Side-chain replacements in a minibinder against a DUF1353 domain-containing protein

The starting design is an 85-residue minibinder that rests one helix and several strands against a helical surface of a DUF1353 domain-containing protein from Cyanophyceae. All structures and outcomes described here come from computation, and none from experiment.

Target sequence: MVCNQELISKFPRAKVSYIPEEDAWTLEEEYCYEDKIKGTKIILHKGFSFDLSSIPRFLWIICGTHELSLEAPLIHDFMYMSKGGKKMYFNQKPILGNIETKEIFYSRKEADKLFRKMMQEAGVSKWRGLFGYMGVRLFGGMYWKPNQKVVDNLTMAVN

Starting binder sequence: MKEIKFLGSTFGKNLEEHMDFIDESLDEVLEYAKRKGEPPKSPTILYDEKRNIYYYIVMGFIFEFDNLEDGVLLRVYKVLTPDDQ

Predicted complex (target, then binder):
Amino acid sequence: MVCNQELISKFPRAKVSYIPEEDAWTLEEEYCYEDKIKGTKIILHKGFSFDLSSIPRFLWIICGTHELSLEAPLIHDFMYMSKGGKKMYFNQKPILGNIETKEIFYSRKEADKLFRKMMQEAGVSKWRGLFGYMGVRLFGGMYWKPNQKVVDNLTMAVN
Amino acid sequence: MKEIKFLGSTFGKNLEEHMDFIDESLDEVLEYAKRKGEPPKSPTILYDEKRNIYYYIVMGFIFEFDNLEDGVLLRVYKVLTPDDQ
Repeated sequence: MVCNQELISKFPRAKVSYIPEEDAWTLEEEYCYEDKIKGTKIILHKGFSFDLSSIPRFLWIICGTHELSLEAPLIHDFMYMSKGGKKMYFNQKPILGNIETKEIFYSRKEADKLFRKMMQEAGVSKWRGLFGYMGVRLFGGMYWKPNQKVVDNLTMAVN
Repeated sequence: MKEIKFLGSTFGKNLEEHMDFIDESLDEVLEYAKRKGEPPKSPTILYDEKRNIYYYIVMGFIFEFDNLEDGVLLRVYKVLTPDDQ
């Protein structure tokens, strides 16, 4: 019996390139995620750069490297960098992303709950998803702000 | 003998109540961290072979989990220090 993998996956996959000098990734193509609970569409533009700094490093040891998916940490980084969509500029240069519809914002708790939901959709085990959620809930607050280095990379990509 | 503040257990809770207890317990840790003036530090994870449970320990709060694959929170308590009294 042939299983149709596209029908099983409701979760779009990001295409990224690694930047060794920055220990960071850049989107090769636009990435779009629909949050059906909040009724939003989160759009990250080609060239968006991220380093997964919103995810506490001990989670990689406990849960295993890459066991939290890529796309859940990607969206989580965007939410933290943009303060849930409220800070779409840093040093007067735009963050390469958007939340449709405008004027809908995420609190840090809502961003963390979205992270948990996206890990579940990606097939991350229940226990890794829960510990991932606890990790960002408890330890993520210091990263709820624009990242200067990542934003600088984004502004270069924009011109 | 150390003093313990029991926050609760999931015994008898339905799914919604279970999730609410998880969130309430996390909020308790965050409120404690605010009162102490520091962010929570990395957790300590220990396994108790005889009870077949995992301890997730942060800022003196202990979250007890069943076996790894279910990820079910059982109970939460705080081990009190002299500064907490």

On the binder's first helix, Met19 meets target Arg116, Ile22 meets Leu130, and Leu26, Val29 and Leu30 gather around Leu138. Binder Asp23 and Asp27 form salt bridges with target Lys113 and Lys109, respectively. From the strands, Tyr56, Phe63 and Phe65 cover target Met134, while the loop residues Pro40 and Pro43 lie against target Phe139.

Every replacement is made in the binder. Each mutant is built from, and compared with, the template, meaning the leading design at that point.

Mutant 1. Serine in place of both Thr10 and Pro43 is expected to help. Position 10, in the first strand, makes no lasting target contact with either side chain. In the loop, Pro43 touches target Phe58 and Phe139, whereas Ser43 keeps only Phe139. Binder Tyr56 and Val58 gain contact with target Leu138, so a more flexible loop may let the sheet settle closer, although neither replacement is tested alone. This mutant becomes the template.

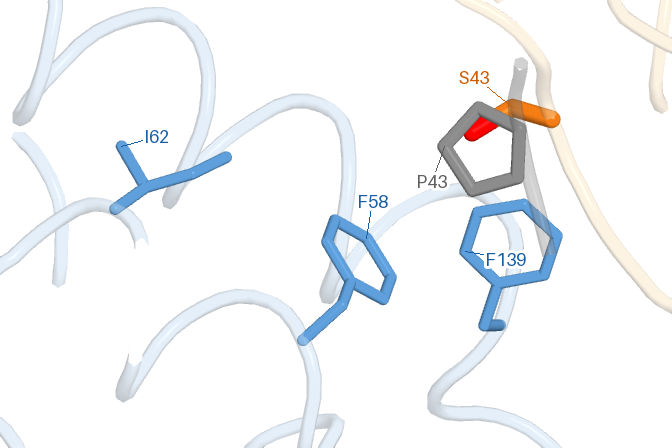
Serine in place of Pro43 near target Phe58, Ile62 and Phe139, with the old side chain gray, the new one orange and target residues blue. In every panel, a dashed line is a polar contact in that particular model; some don't hold up in repeat predictions, and the text doesn't count them.

Mutant 2. Asparagine in place of Ser42, with leucine in place of Phe65, is computed to be unfavorable. Loop position 42 only grazes target Phe139 before and after. On the fourth strand, Phe65 contacts target Leu130, Phe131 and Met134, while Leu65 gives up Met134 and picks up Trp127. The aromatic ring may fill this hydrophobic patch better, and new contacts from binder Tyr54 and Asn67 apparently do not compensate. The template is unchanged.

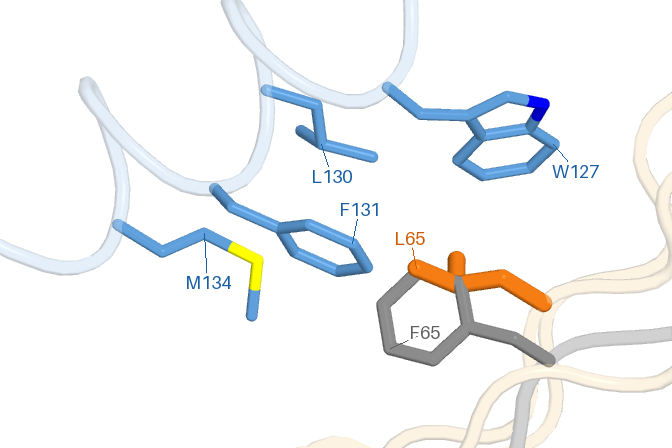
Leucine in place of Phe65, with target Trp127, Leu130, Phe131 and Met134.

Mutant 3. Glutamate in place of Leu26 and isoleucine in place of Phe65 are together expected to hurt greatly. The mutant has no reliable modelled placement, so its contacts are unknown. In the template, Leu26 nestles among target Tyr133, Met134, Arg137 and Leu138. Burying a carboxylate there would probably be costly despite the nearby arginine, and the loss of the Phe65 ring may add to the damage.

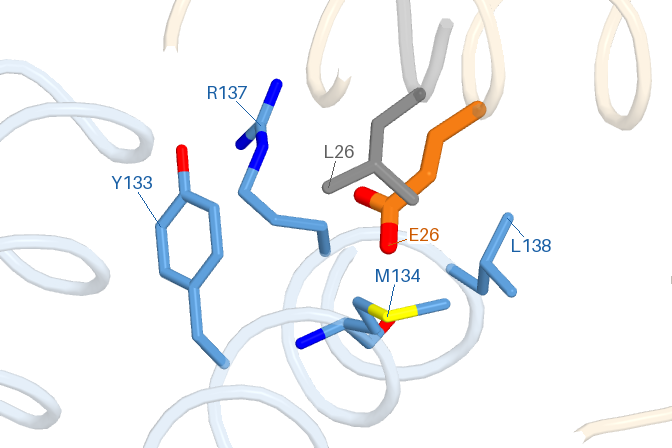
Glutamate in place of Leu26, with target Tyr133, Met134, Arg137 and Leu138.

Mutant 4. Aspartate in place of Leu26, paired with methionine in place of Leu30, is computed to be strongly unfavorable. The original leucines sit a helical turn apart, and both contact target Arg137 and Leu138. No dependable binding geometry emerges for the mutant. Methionine preserves hydrophobic character, which makes the short, charged aspartate the likelier cause.

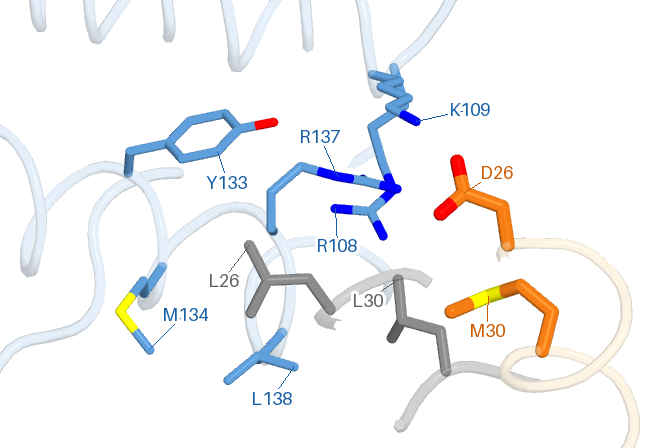
Aspartate in place of Leu26 and methionine in place of Leu30, overlaid on the template's pose near target Tyr133, Met134, Arg137 and Leu138.

Mutant 5. Proline in place of both Met19 and Asp27 is expected to hurt severely. In the template, Met19 lies along target Arg116, and Asp27 forms salt bridges with Lys109 and Arg137. Proline carries no charge and cannot donate a backbone hydrogen bond, so these replacements plausibly distort the helix as well as removing the salt bridges. The mutant cannot be placed with confidence.

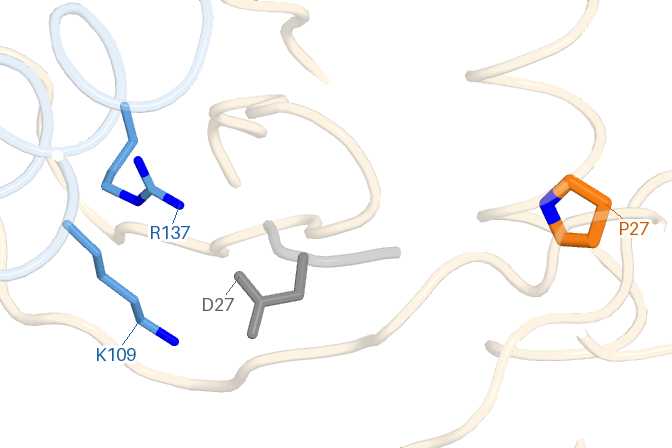
Proline in place of Asp27, overlaid on the template's pose beside target Lys109 and Arg137.

Mutant 6. With phenylalanine in place of Met19 and histidine in place of Leu26, the change is computed to be highly unfavorable. The complex is too uncertain to yield contacts. Rigid rings replace aliphatic side chains beside target Arg116 and in the hollow around Met134 and Leu138. Histidine's polar ring may suit that hollow poorly, but Phe19 could also contribute.

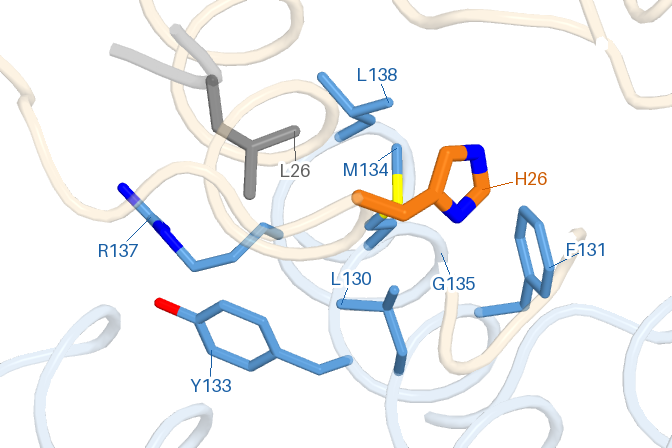
Histidine in place of Leu26, overlaid on the template's pose among target residues including Tyr133, Met134, Arg137 and Leu138.

Mutant 7. Glutamate in place of Leu26, now with tyrosine in place of Leu68, is expected to hurt badly. Leu68, on the fourth strand, only brushes target Trp127 and Phe131, so it has little contact to lose. The model again finds no trustworthy arrangement. Because Phe65 is intact this time, the result strengthens the suspicion that a charge at position 26 is poorly tolerated.

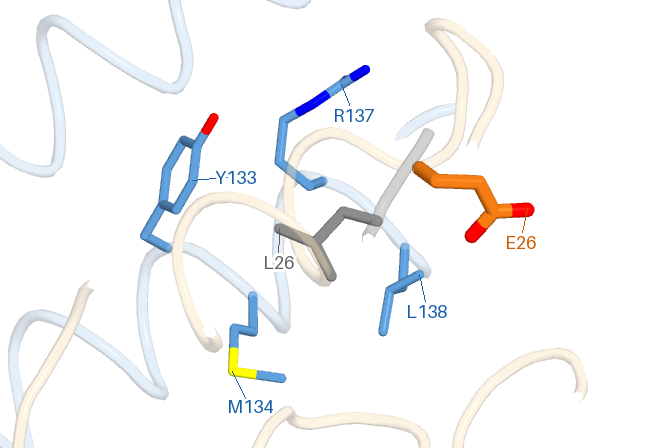
Glutamate in place of Leu26, overlaid on the template's pose with target Tyr133, Met134, Arg137 and Leu138.

Mutant 8. Proline in place of Ser43, together with isoleucine in place of Asn67, is computed to be very unfavorable. Ser43 touches target Phe139, while Asn67, on the fourth strand, has no persistent target contact. The mutant's position on the target is unresolved. The starting design accommodates Pro43, which casts suspicion on Ile67 or the combination, but the contacts do not explain so large a loss.

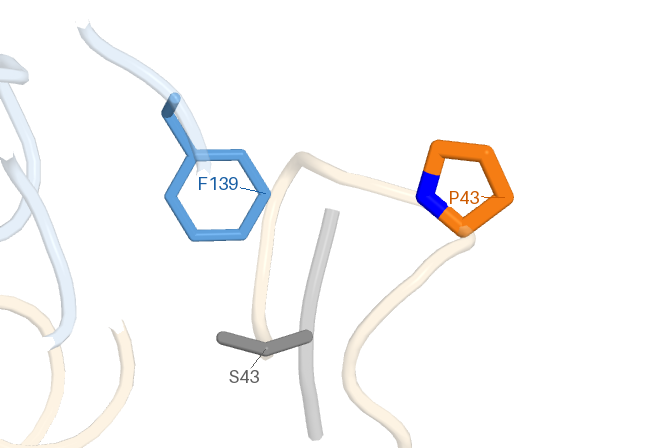
Proline in place of Ser43, overlaid on the template's pose next to target Phe139.

Mutant 9. Glutamine in place of Leu26 and isoleucine in place of Leu68 are expected to hurt considerably. No credible complex is obtained. The change at position 68 is conservative and lies at the interface rim. Glutamine, however, brings a polar amide to the surface formed by target Met134 and Leu138, suggesting that even uncharged polarity is a liability at position 26.

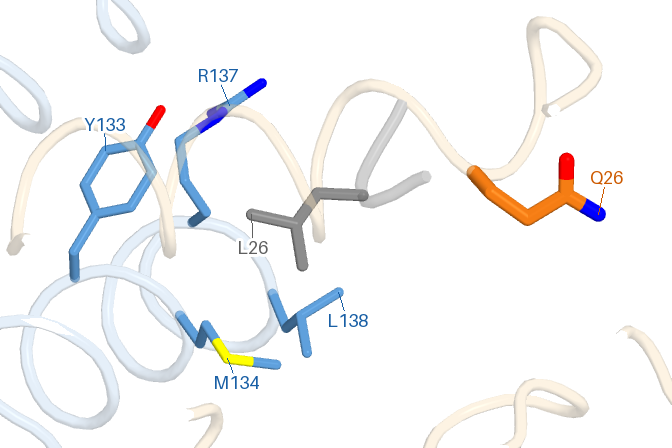
Glutamine in place of Leu26, overlaid on the template's pose with target Tyr133, Met134, Arg137 and Leu138.

Mutant 10. Tyrosine in place of both Met19 and Asp27 is computed to be markedly unfavorable. The docking is uncertain, leaving only the old contacts as a guide. Tyr27 cannot reproduce the salt bridges to target Lys109 and Arg137, and Tyr19 may be too bulky beside Arg116. The two effects cannot be separated.

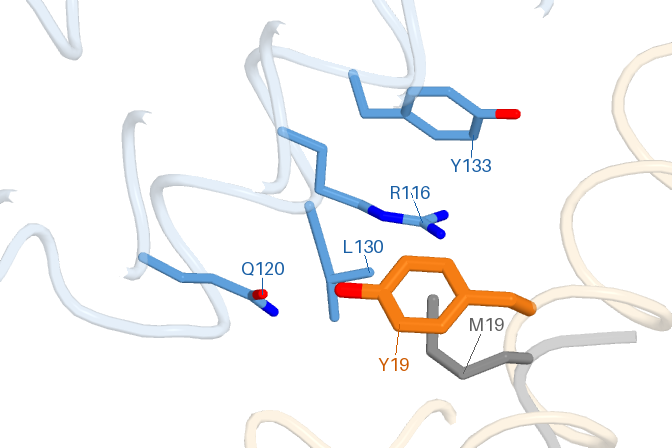
Tyrosine in place of Met19, with target Arg116, Gln120, Leu130 and Tyr133.

Mutant 11. Methionine in place of Leu26, with phenylalanine in place of Leu68, is computed to be roughly neutral. Met26 retains the leucine's contacts with target Tyr133, Met134, Arg137 and Leu138, consistent with a site that accepts a long nonpolar side chain. Phe68 loses the faint contact with target Trp127 and Phe131. Binder Tyr54 now reaches both of those residues, while Ile22 loses target Leu130. The template stays as it is.

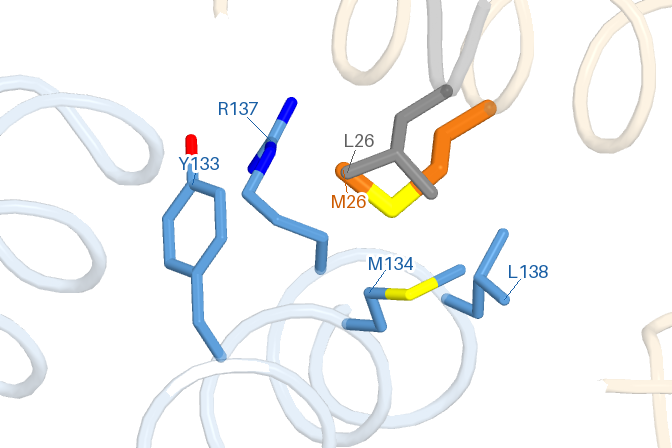
Methionine in place of Leu26, with target Tyr133, Met134, Arg137 and Leu138.

Mutant 12. Asparagine in place of Asp23, combined with tyrosine in place of Leu68, is expected to hurt. Asn23, on the helix, keeps the hydrogen bond to target Tyr133 but loses the salt bridge to Lys113. Tyr68 gains a backbone hydrogen bond with target Lys126, while binder Ile22 and Leu26 lose Leu130 and Tyr133, respectively. The missing charge is a plausible cause, though it is not isolated. The mutant is not kept.

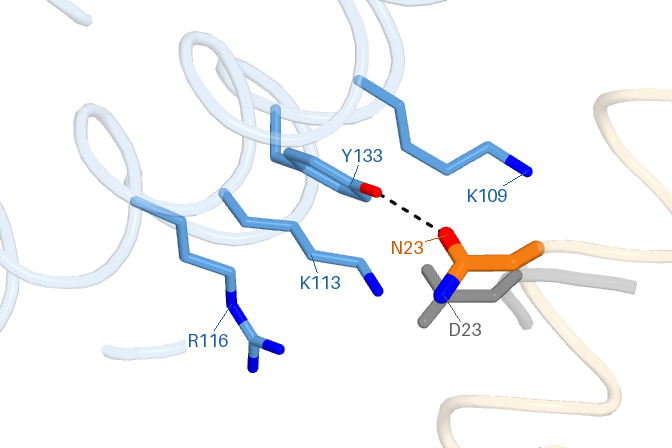
Asparagine in place of Asp23, with target Lys109, Lys113, Arg116 and Tyr133.

Mutant 13. Glutamine in place of Leu26, this time with arginine in place of Lys41, is computed to be strongly unfavorable. Lys41 is a loop residue that just skims target Phe139, and arginine preserves its charge. As with mutant 9, the model cannot settle on a complex, and the shared polar replacement at position 26 is the simplest explanation.

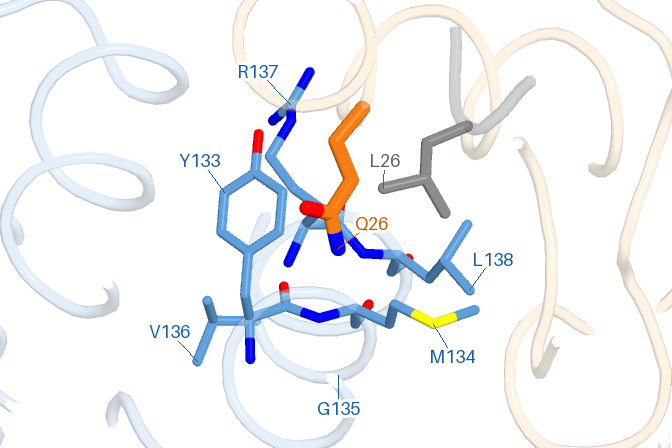
Glutamine in place of Leu26, overlaid on the template's pose beside target Tyr133 through Leu138.

Mutant 14. Valine in place of Leu26 and glutamine in place of Tyr56 are expected to hurt greatly. Tyr56, on the third strand, covers target Phe131, Met134 and Leu138, sharing the last two with Leu26. Valine is nonpolar but shorter and less suited to a helix, and glutamine removes an aromatic face. Either could undermine the hydrophobic center, and the mutant has no well-defined placement.

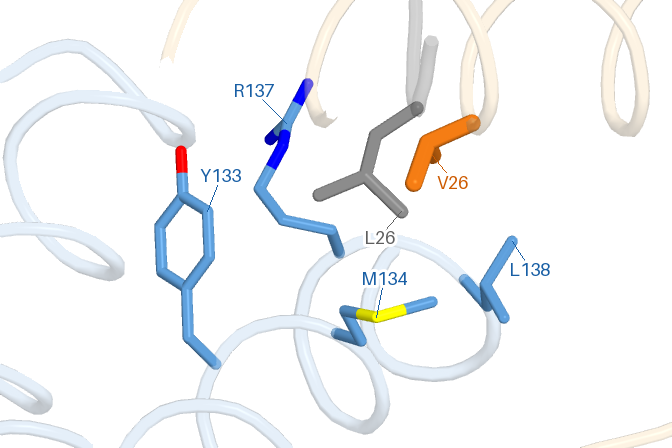
Valine in place of Leu26, with target Tyr133, Met134, Arg137 and Leu138.

Mutant 15. Proline in place of Glu69, with isoleucine in place of Val72, is expected to help greatly. Glu69, in a loop, lightly touches target Lys126 and Trp127, whereas Pro69 has no stable contact. On the fifth strand, Ile72 reaches Trp127, which Val72 does not. Binder Leu15 also gains target Lys126, Trp127 and Leu130, although Leu26 loses Tyr133 and Asp27 loses its salt bridge to Arg137. The benefit probably comes from enclosing Trp127 with nonpolar groups, perhaps aided by a stiffer loop. Both replacements pass into the new template.

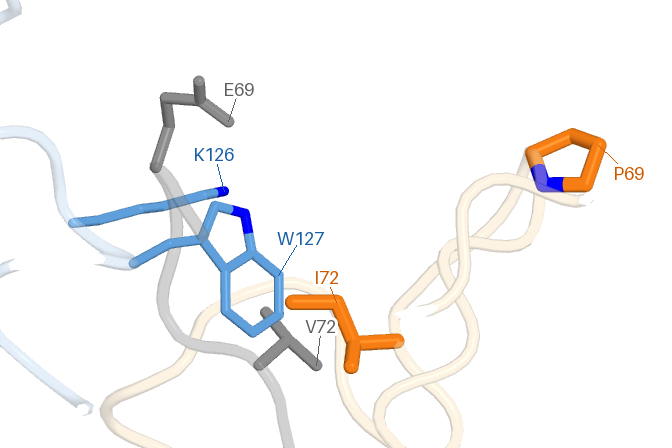
Isoleucine in place of Val72 and proline in place of Glu69 near target Lys126 and Trp127, with the two binders superposed.

Mutant 16. Alanine in place of Leu15, with methionine in place of Leu26, is computed to be highly unfavorable. Ala15, on the helix, loses the leucine's contacts with target Lys126, Trp127 and Leu130, and the salt bridge from binder Glu16 to target Arg116 disappears. Met26 keeps Met134, Arg137 and Leu138 and adds Tyr133. Since methionine is tolerated in mutant 11, the shortened side chain at position 15 is the likelier cause. The template is retained.

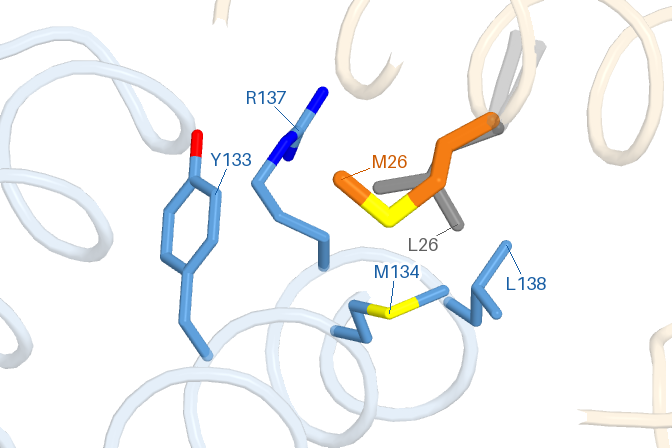
Methionine in place of Leu26, shown with target Tyr133, Met134, Arg137 and Leu138.

The best design overall is mutant 15, which carries Ser10, Ser43, Pro69 and Ile72. It is computed to be far more favorable than the starting design, and its interface is predicted with confidence.

Final binder sequence: MKEIKFLGSSFGKNLEEHMDFIDESLDEVLEYAKRKGEPPKSSTILYDEKRNIYYYIVMGFIFEFDNLPDGILLRVYKVLTPDDQ

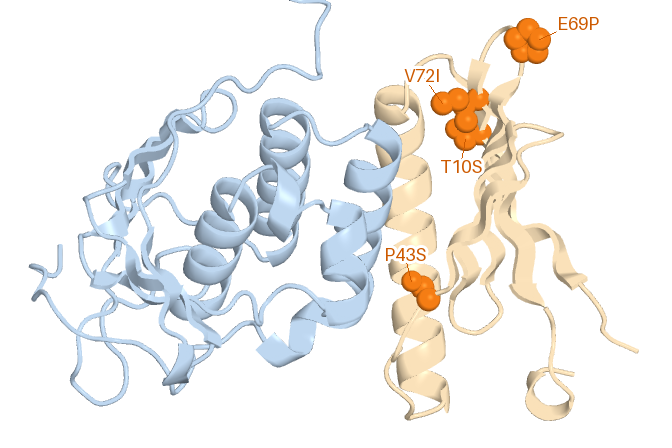
The whole final complex, with the target pale blue, the binder pale orange and side chains that differ from the start as orange spheres.

The predictions favor a binder that covers the target's hydrophobic stretch from Trp127 to Phe139. Position 26 calls for leucine or methionine against target Met134 and Leu138, supported by aromatic residues at binder positions 56 and 65. Around target Trp127, the favored arrangement has Leu15 and Ile72 alongside Tyr54 and Phe65. Acidic residues at binder positions 16, 23 and 27 pair with target Arg116, Lys113 and Lys109, respectively, and flexible Met19 lies against Arg116, Leu130 and Tyr133.

Because the replacements all come in pairs, these individual preferences are inferences. The predictions argue most consistently against polar or charged side chains at position 26. They also discourage smaller side chains at positions 15, 26, 56 and 65, aromatic rings at position 19, proline within the binding helix, and removal of the negative charges at positions 23 and 27.